# A nanobody against a DUF1128 domain-containing protein

The target is a DUF1128 domain-containing protein from Bacillaceae.

Target sequence: MDLSVKSGENVAFMLEQMQKQMQVVNSGVMKPEDYDIEQYDDLKDLHAYVMKKNHFSVRETEGIIQELSDLRKK

Starting nanobody, numbered sequentially like the target: QVKLEESGGGSVQAGGSLRLSCAASGHTSNTAVIGWFRQVPGKEREGVARINVLIDKAWYADSVRDRFTISQDNAKNTVYLQMNSLKLEDTAIYYCTLREQAGSNLWEGFSVWGQGTQVTVSS

In silico complex, binder last:
């Protein structure tokens, strides 16, 4: 998947990958329609950060959820 | 309850470097985000850099990206802003700040502020 192309499909893809990597069952912040395309590069940066980690503590998961919430449409 | 104390400001020639420090004291159980804003007199404060200390993830304003680095030292409850390749436009009062409550975007929701430290860049 070429993430250099800004699209809603790639937003959905990145959110799905992060959800799987973090093993999160609550998808409240994982709705692609809640994300501004203008902040696509910020979401891509967070996605890259998450995909490099193999283990997530409860506190780390909470921190990433906070960052995702901050990236949602105002 | 939470207090922030800045240090490290001063005067430097363009192209130089400074490191700002922000020591945090008190309890902050509901927020992980600490950062730096700056203000030129007569203008609005603007975000510079912020870090989520739970995950060590930093975000930067475009104007300072690749020149400034925010970092943390958990043992000292201190956040740092390393400012390299300083420009005249970086002259401002720099404020350490943190979010006590969840924000609505990367640069909002900051509620505790330090006293500010002056950074002056000259040619």
């Amino acid at each position: 998947m070429d993430l250099s192309v800004k699209s809603g499909e790639n937003v959905a893809f990145m959110l799905e990958q992060m959800q799987k990597q973090m093993q999160v069952v609550n998808s409240g912040v994982m709705k692609p329609e809640d994300y501004d395309i203008e902040q696509y590069d910020d979401l891509k940066d967070l996605h890259a950060y998450v995909m490099k980690k193999n283990h997530f503590s409860v506190r780390e998961t909470e921190g990433i959820i906070q960052e995702l919430s901050d990236l949602r449409k105002k | 309850q939470v207090k922030l104390e800045e240090s490290g400001g001063g005067s430097v020639q363009a192209g130089g470097s400074l490191r700002l420090s922000c020591a945090a004291s008190g309890h902050t159980s509901n927020t992980a985000v600490i950062g730096w804003f700056r203000q030129v007199p007569g203008k609005e404060r603007e975000g510079v850099a912020r870090i989520n200390v739970l995950i060590d993830k930093a975000w930067y304003a475009d104007s300072v990206r690749d020149r400034f680095t925010i970092s943390q030292d958990n043992a000292k409850n201190t956040v740092y802003l390393q400012m390299n390749s300083l420009k005249l436009e970086d002259t401002a009062i720099y404020y350490c700040t943190l979010r006590e409550q969840a924000g609505s975007n990367l640069w909002e929701g900051f509620s505790v502020w330090g006293q500010g430290t002056q950074v002056t860049v000259s040619s």

All structures and binding outcomes here are predictions from modelled interfaces, not measurements.

## CDR2 and the surrounding loops

The first design tries I55L/D56E/W59Y/L106H, and modelled binding drops relative to the template, the best design so far (here the starting nanobody). In the template, CDR2 residue I55 packs on target Y49, E60, G63 and I64. W59 lies against target D42 and L71 and hydrogen bonds to E67, while L106 in CDR3 also packs on L71. Only D56 lacks a steady partner. The variant has no reliable pose, so no single mutation can be blamed.

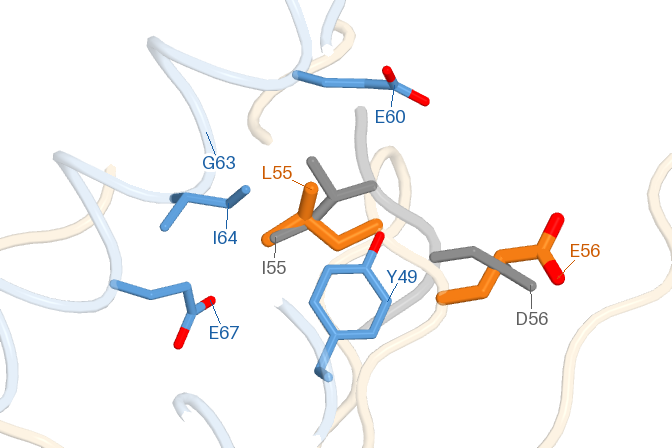
I55L and D56E near target Y49, E60, G63, I64 and E67, with old side chains gray, new ones orange and target residues blue. The close-ups each come from a single predicted structure, whose polar contacts are dashed; the description keeps to bonds found in a majority of the models.

Versus the template, the S29E/A32D variant is predicted to be about as good a binder. In CDR1, S29 has no steady contact and A32 only grazes target Q66. Neither new carboxylate finds a partner, and the binder's N52 loses its hydrogen bond to the target G63 backbone. These peripheral positions appear to tolerate charge without profiting from it.

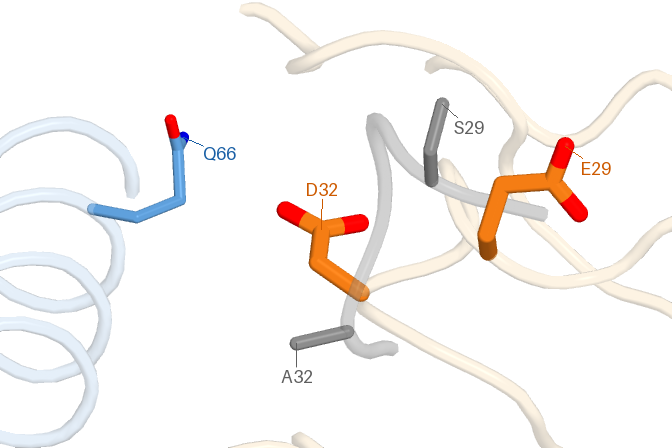
A32D and S29E, shown with target Q66.

The predicted outcome for K57S/L106S is a large loss. In the template, K57 in CDR2 forms a salt bridge with target D45, and L106 packs on L71. Serine is short and uncharged, so it probably replaces neither interaction, although the model yields no dependable pose to confirm this.

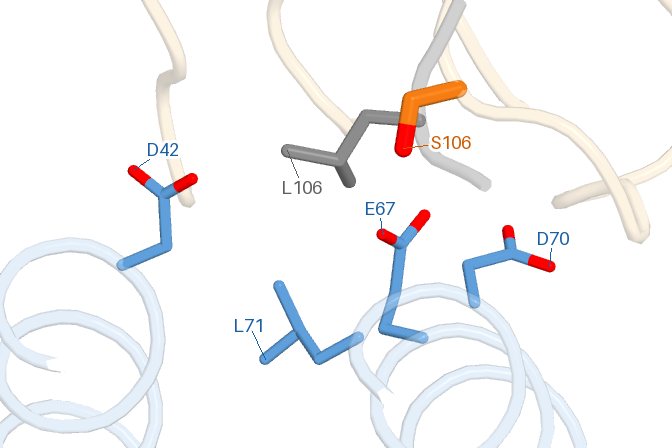
L106S near target D42, E67, D70 and L71.

With N52R/K57S/R99D/L106S, predicted affinity falls steeply. Beyond repeating the serines, this design replaces N52, which hydrogen bonds to target G63 and E67, and reverses the charge of R99, the CDR3 salt-bridge partner of target D70. Repulsion between aspartates is plausible, but the pose is unresolved and the serine pair already gives a large loss.

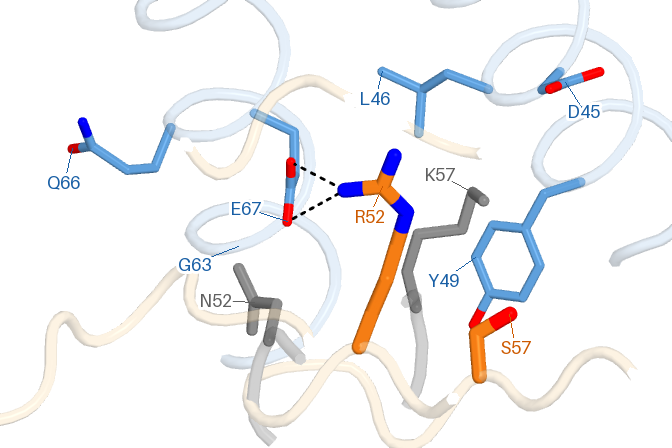
N52R and K57S near target D45, L46, Y49, G63, Q66 and E67.

Carrying D56E/G103K/S104T/L106G, the binder is expected to attach less firmly. D56 has no steady contact, while G103 and S104 merely brush target D70, with S104 also near K74. The clearest thing removed is the L106 side chain that covers target L71. That is a possible cause, but no trustworthy pose emerges.

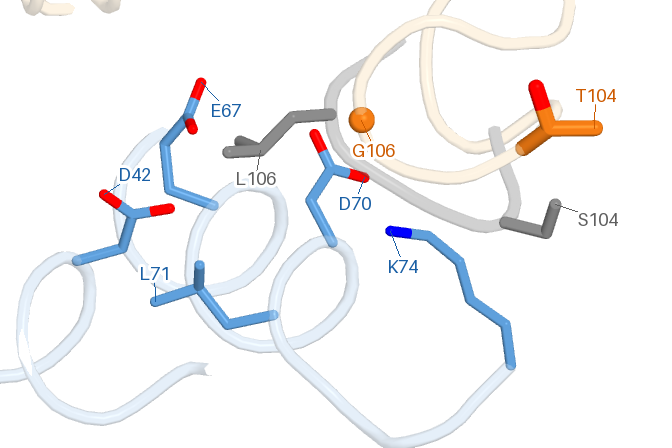
L106G and S104T near target D42, E67, D70, L71 and K74.

The next design tries N30S/A32V/V33T/S104D, and modelled binding holds about steady. All the replaced residues touch the target only lightly. In CDR1, V32 now packs on target Q66, S30 loses touch with it, and T33 remains marginal beside E67. D104 skims target D70, R72 and K74, and the binder's G103 gains a backbone hydrogen bond to D70. These small adjustments do not displace the template.

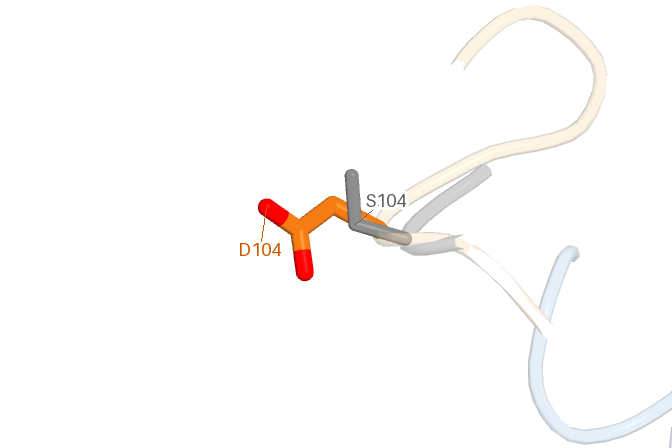
S104D, with no target residue close enough to be drawn.

Versus the template, R50F/L54Q is probably the weaker binder. R50 in CDR2 forms salt bridges with target E67 and D70, whereas F50 makes no steady contact. Q54 trades leucine's packing on target R59 and G63 for a hydrogen bond to the R59 backbone. New contacts elsewhere, including a salt bridge from binder R65 to target D45, do not compensate. Leaving the acidic pair without its arginine is a likely cost.

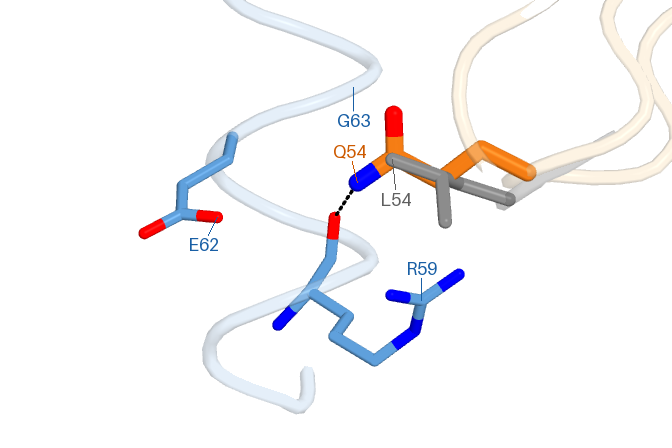
L54Q near target R59, E62 and G63.

## Positions 57 and 99 to 106

The predicted outcome for K57M/R99K/A102E/N105G is a gain. M57 gives up the salt bridge with target D45 and packs on D45, L46 and Y49, which suggests that a long, flexible, nonpolar side chain suits this patch. K99 preserves the salt bridge with target D70, and E102 reaches Q66 where alanine had no steady contact. G105 exchanges asparagine's packing on target K74 for a backbone hydrogen bond to D70, and the binder's G103 gains one too. The mutations share the credit, and this design becomes the template.

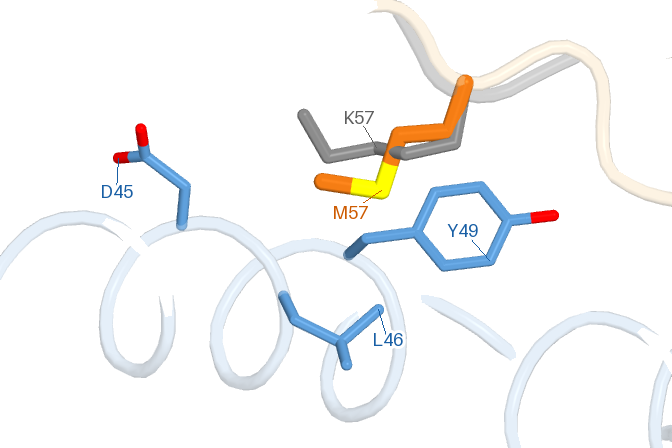
K57M near target D45, L46 and Y49.

With D56G/E100Q/G103S/S104R, predicted affinity rises. Positions 56 and 100 make no steady contact before or after, though removing their negative charges may help near an acidic surface. Positions 103 and 104 lose their backbone hydrogen bonds to target D70, but the binder's G105 and L106 now pair with the D70 backbone. R104 forms a salt bridge with target D34 and packs along R72, K73 and K74. Its reach apparently outweighs the like charge of R72 nearby. All four mutations are carried forward.

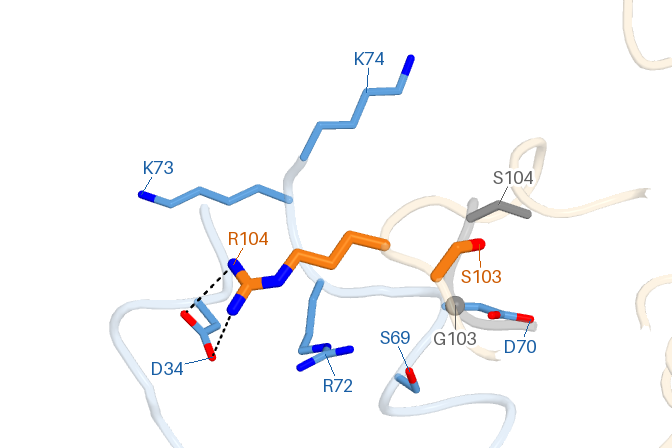
S104R and G103S near target D34, S69, D70, R72, K73 and K74.

Carrying E102Y/L106R, the binder is expected to attach more firmly. E102 by now only grazes target S69, whereas the broad ring of Y102 packs on I65, Q66 and S69. R106 gives up leucine's packing on target L71, keeps the backbone hydrogen bond with D70, and adds a salt bridge to D42. Position 106 therefore need not be hydrophobic, perhaps because arginine can reach an acid that histidine, serine and glycine cannot. This design is the new template.

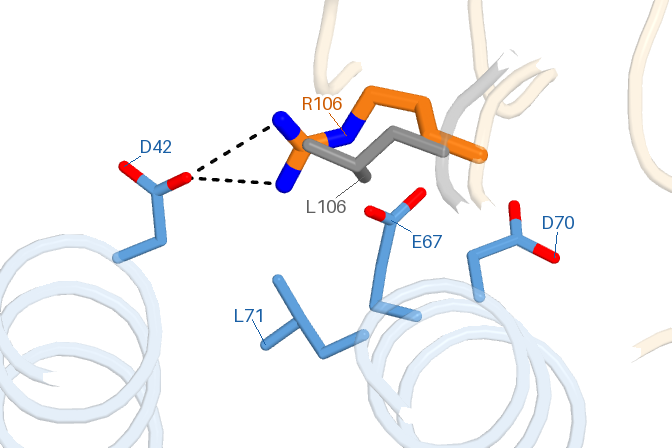
L106R near target D42, E67, D70 and L71.

## CDR3 along the target's C-terminal end

The next design tries A32Y/K99R/Y102P/R106I, and modelled binding drops sharply. Y32 packs on target Q66 as A32 does in this template, and R99 retains the salt bridge with D70. P102, however, has only glancing contact with target Q66 and S69, and I106 keeps its backbone hydrogen bond but loses the salt bridge to D42. The loss plausibly comes from these last two positions.

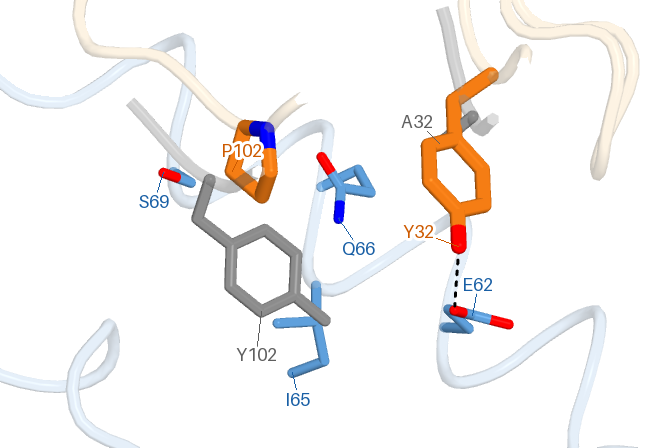
Y102P and A32Y near target E62, I65, Q66 and S69.

Versus the template, R50A/S103N/R104Y/G105H is probably a far weaker binder. It removes the arginines that pair with target E67, D70 and D34. It also alters S103 and G105, whose backbones hydrogen bond to target S69, D70 and R72. The model cannot place this variant with confidence, so these possible causes remain entangled.

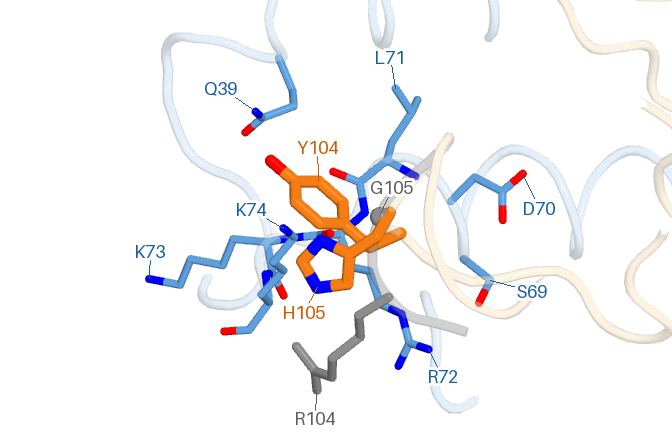
R104Y and G105H laid onto the template's pose, near target Q39, S69, D70, L71, R72, K73 and K74.

The predicted outcome for Y102I/R104N/G105Y/E108D is a large loss. I102 only skims the patch that tyrosine covers. N104 hydrogen bonds to target R72 but loses D34, and the shorter D108 loses glutamate's salt bridge with target K74. Y105 packs on K74, but its backbone pairs with target S69 in place of D70. Shorter side chains and a shifted backbone both seem to loosen the loop's fit.

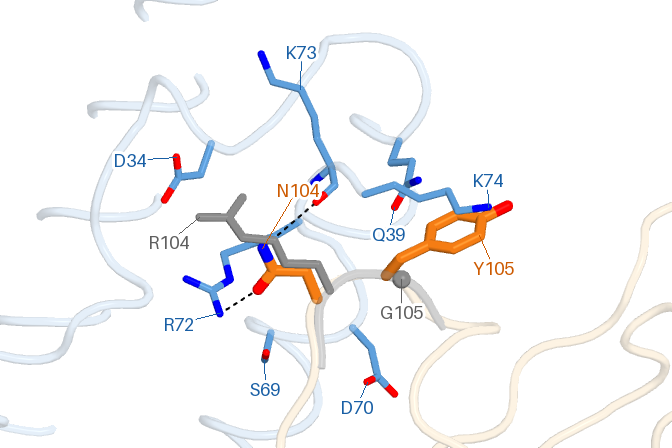
R104N and G105Y near target D34, Q39, S69, D70, R72, K73 and K74.

With Y102K/R104N, predicted affinity falls steeply. Lysine lacks the flat ring that rests on target I65, Q66 and S69, and asparagine lacks the length and charge to pair with D34. No reliable pose is available, but the result indicates that at least one of Y102 and R104 matters greatly.

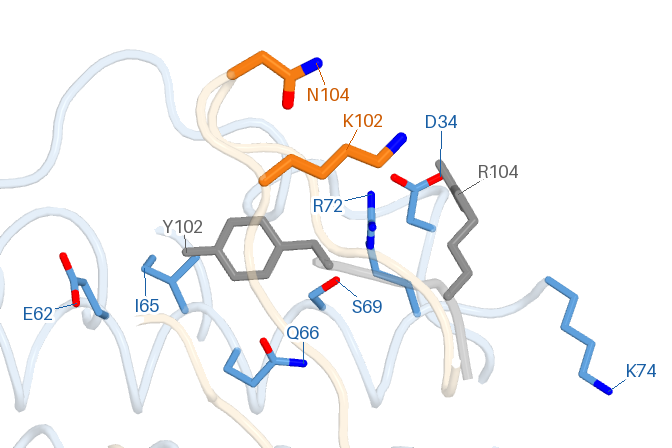
R104N and Y102K laid onto the template's pose, near target D34, E62, I65, Q66, S69, R72 and K74.

## CDR2 and CDR3 together

Carrying R50G/R104L, the binder is expected to attach much less firmly. Neither replacement can form a salt bridge, so target E67, D70 and D34 presumably lose their arginine partners. This is an inference from the template, since the variant's pose is uncertain.

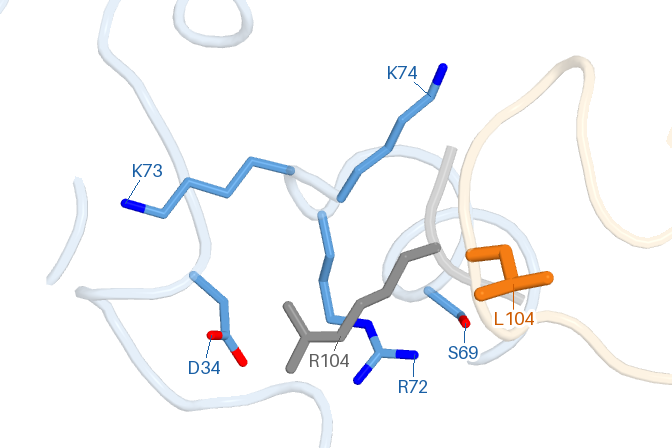
R104L laid onto the template's pose, near target D34, S69, R72, K73 and K74.

The next design tries L54F/K99R/S103V/G105L, and modelled binding drops sharply. F54, R99 and V103 preserve their predecessors' contacts with target R59, E62 and G63, with D70, and with S69, respectively. L105 packs on target K74 but loses glycine's backbone hydrogen bonds with D70 and R72, and the binder's E108 stops packing on K74. A bulky side chain at 105 may hinder the close approach that glycine allows.

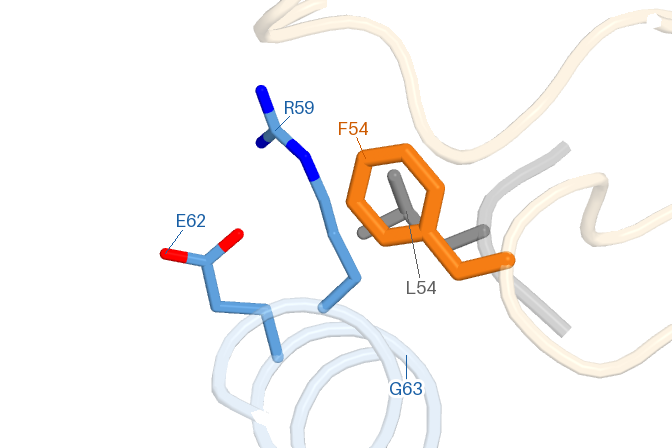
L54F near target R59, E62 and G63.

Versus the template, A32L/I55T/M57F/R104Y is probably a much weaker binder. L32 makes only light contact with target Q66. The smaller, more polar T55 keeps target G63 but loses E60 and I64, and F57 keeps L46 and E67 but loses Y49. Y104 packs on target R72 and K74 without a salt bridge to D34. Contacts thin out across all the loops, so the cost may be spread among them.

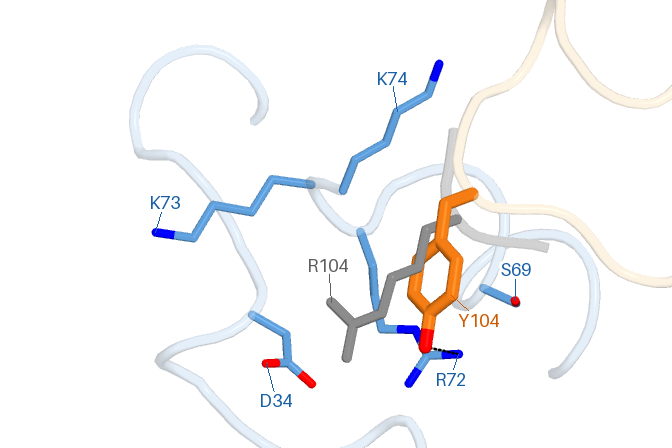
R104Y near target D34, S69, R72, K73 and K74.

The predicted outcome for V33E/L54F/Y102N/S103R is a large loss. V33 packs on target Q66, whereas E33 puts a negative charge near E67 and D70, where repulsion is likely. F54 loses target E62, and N102 retains only a slight touch on Q66. The backbone hydrogen bond from position 103 shifts from target S69 to Q66. R104, although unchanged, loses its salt bridge with target D34, suggesting that it depends on its neighbours for positioning.

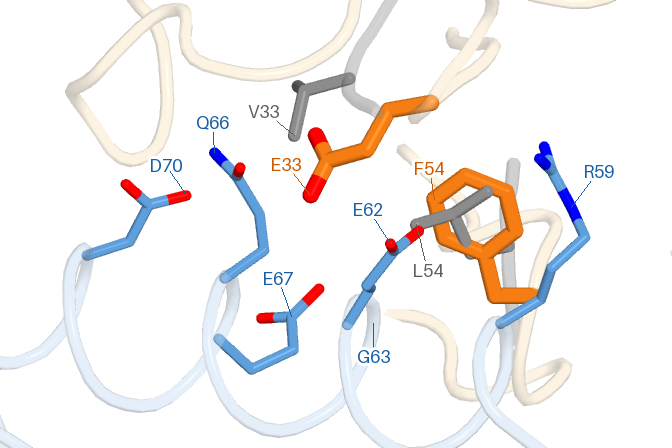
L54F and V33E near target R59, E62, G63, Q66, E67 and D70.

## What this target wants from a binder

The best design is the template established by E102Y/L106R. It carries D56G/K57M/R99K/E100Q/A102Y/G103S/S104R/N105G/L106R, has a confidently modelled interface, and is predicted to bind far better than the starting nanobody.

Final sequence: QVKLEESGGGSVQAGGSLRLSCAASGHTSNTAVIGWFRQVPGKEREGVARINVLIGMAWYADSVRDRFTISQDNAKNTVYLQMNSLKLEDTAIYYCTLKQQYSRGRWEGFSVWGQGTQVTVSS

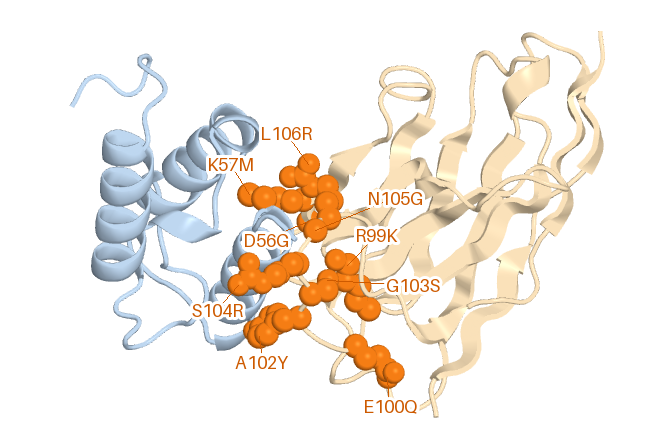
The final complex, with the target pale blue, the binder pale orange and side chains that differ from the start as orange spheres.

The predictions favor long, positively charged side chains facing the target's acids: R50 for E67 and D70, K99 for D70, R104 for D34, and R106 for D42. The binder's E108 supplies the opposite charge for target K74.

Between these charges, they favor close packing. L54 and I55 cover the target helix from R59 to I64, M57 lies on L46 and Y49, and the ring of Y102 rests on I65, Q66 and S69. The binder's N52 and W59 hydrogen bond to target E67, while the CDR3 backbone at 103, 105 and 106 pairs with target S69, D70 and R72, with glycine preferred at 105.

The predictions disfavor replacing R50, Y102 or R104, putting a short side chain at 106 or a bulky one at 105, and placing an acid near target E67 and D70. Binder positions 29 and 30 appear tolerant. Because every design combines mutations, these preferences are inferred from recurring patterns and contacts, and none is established for a single residue alone.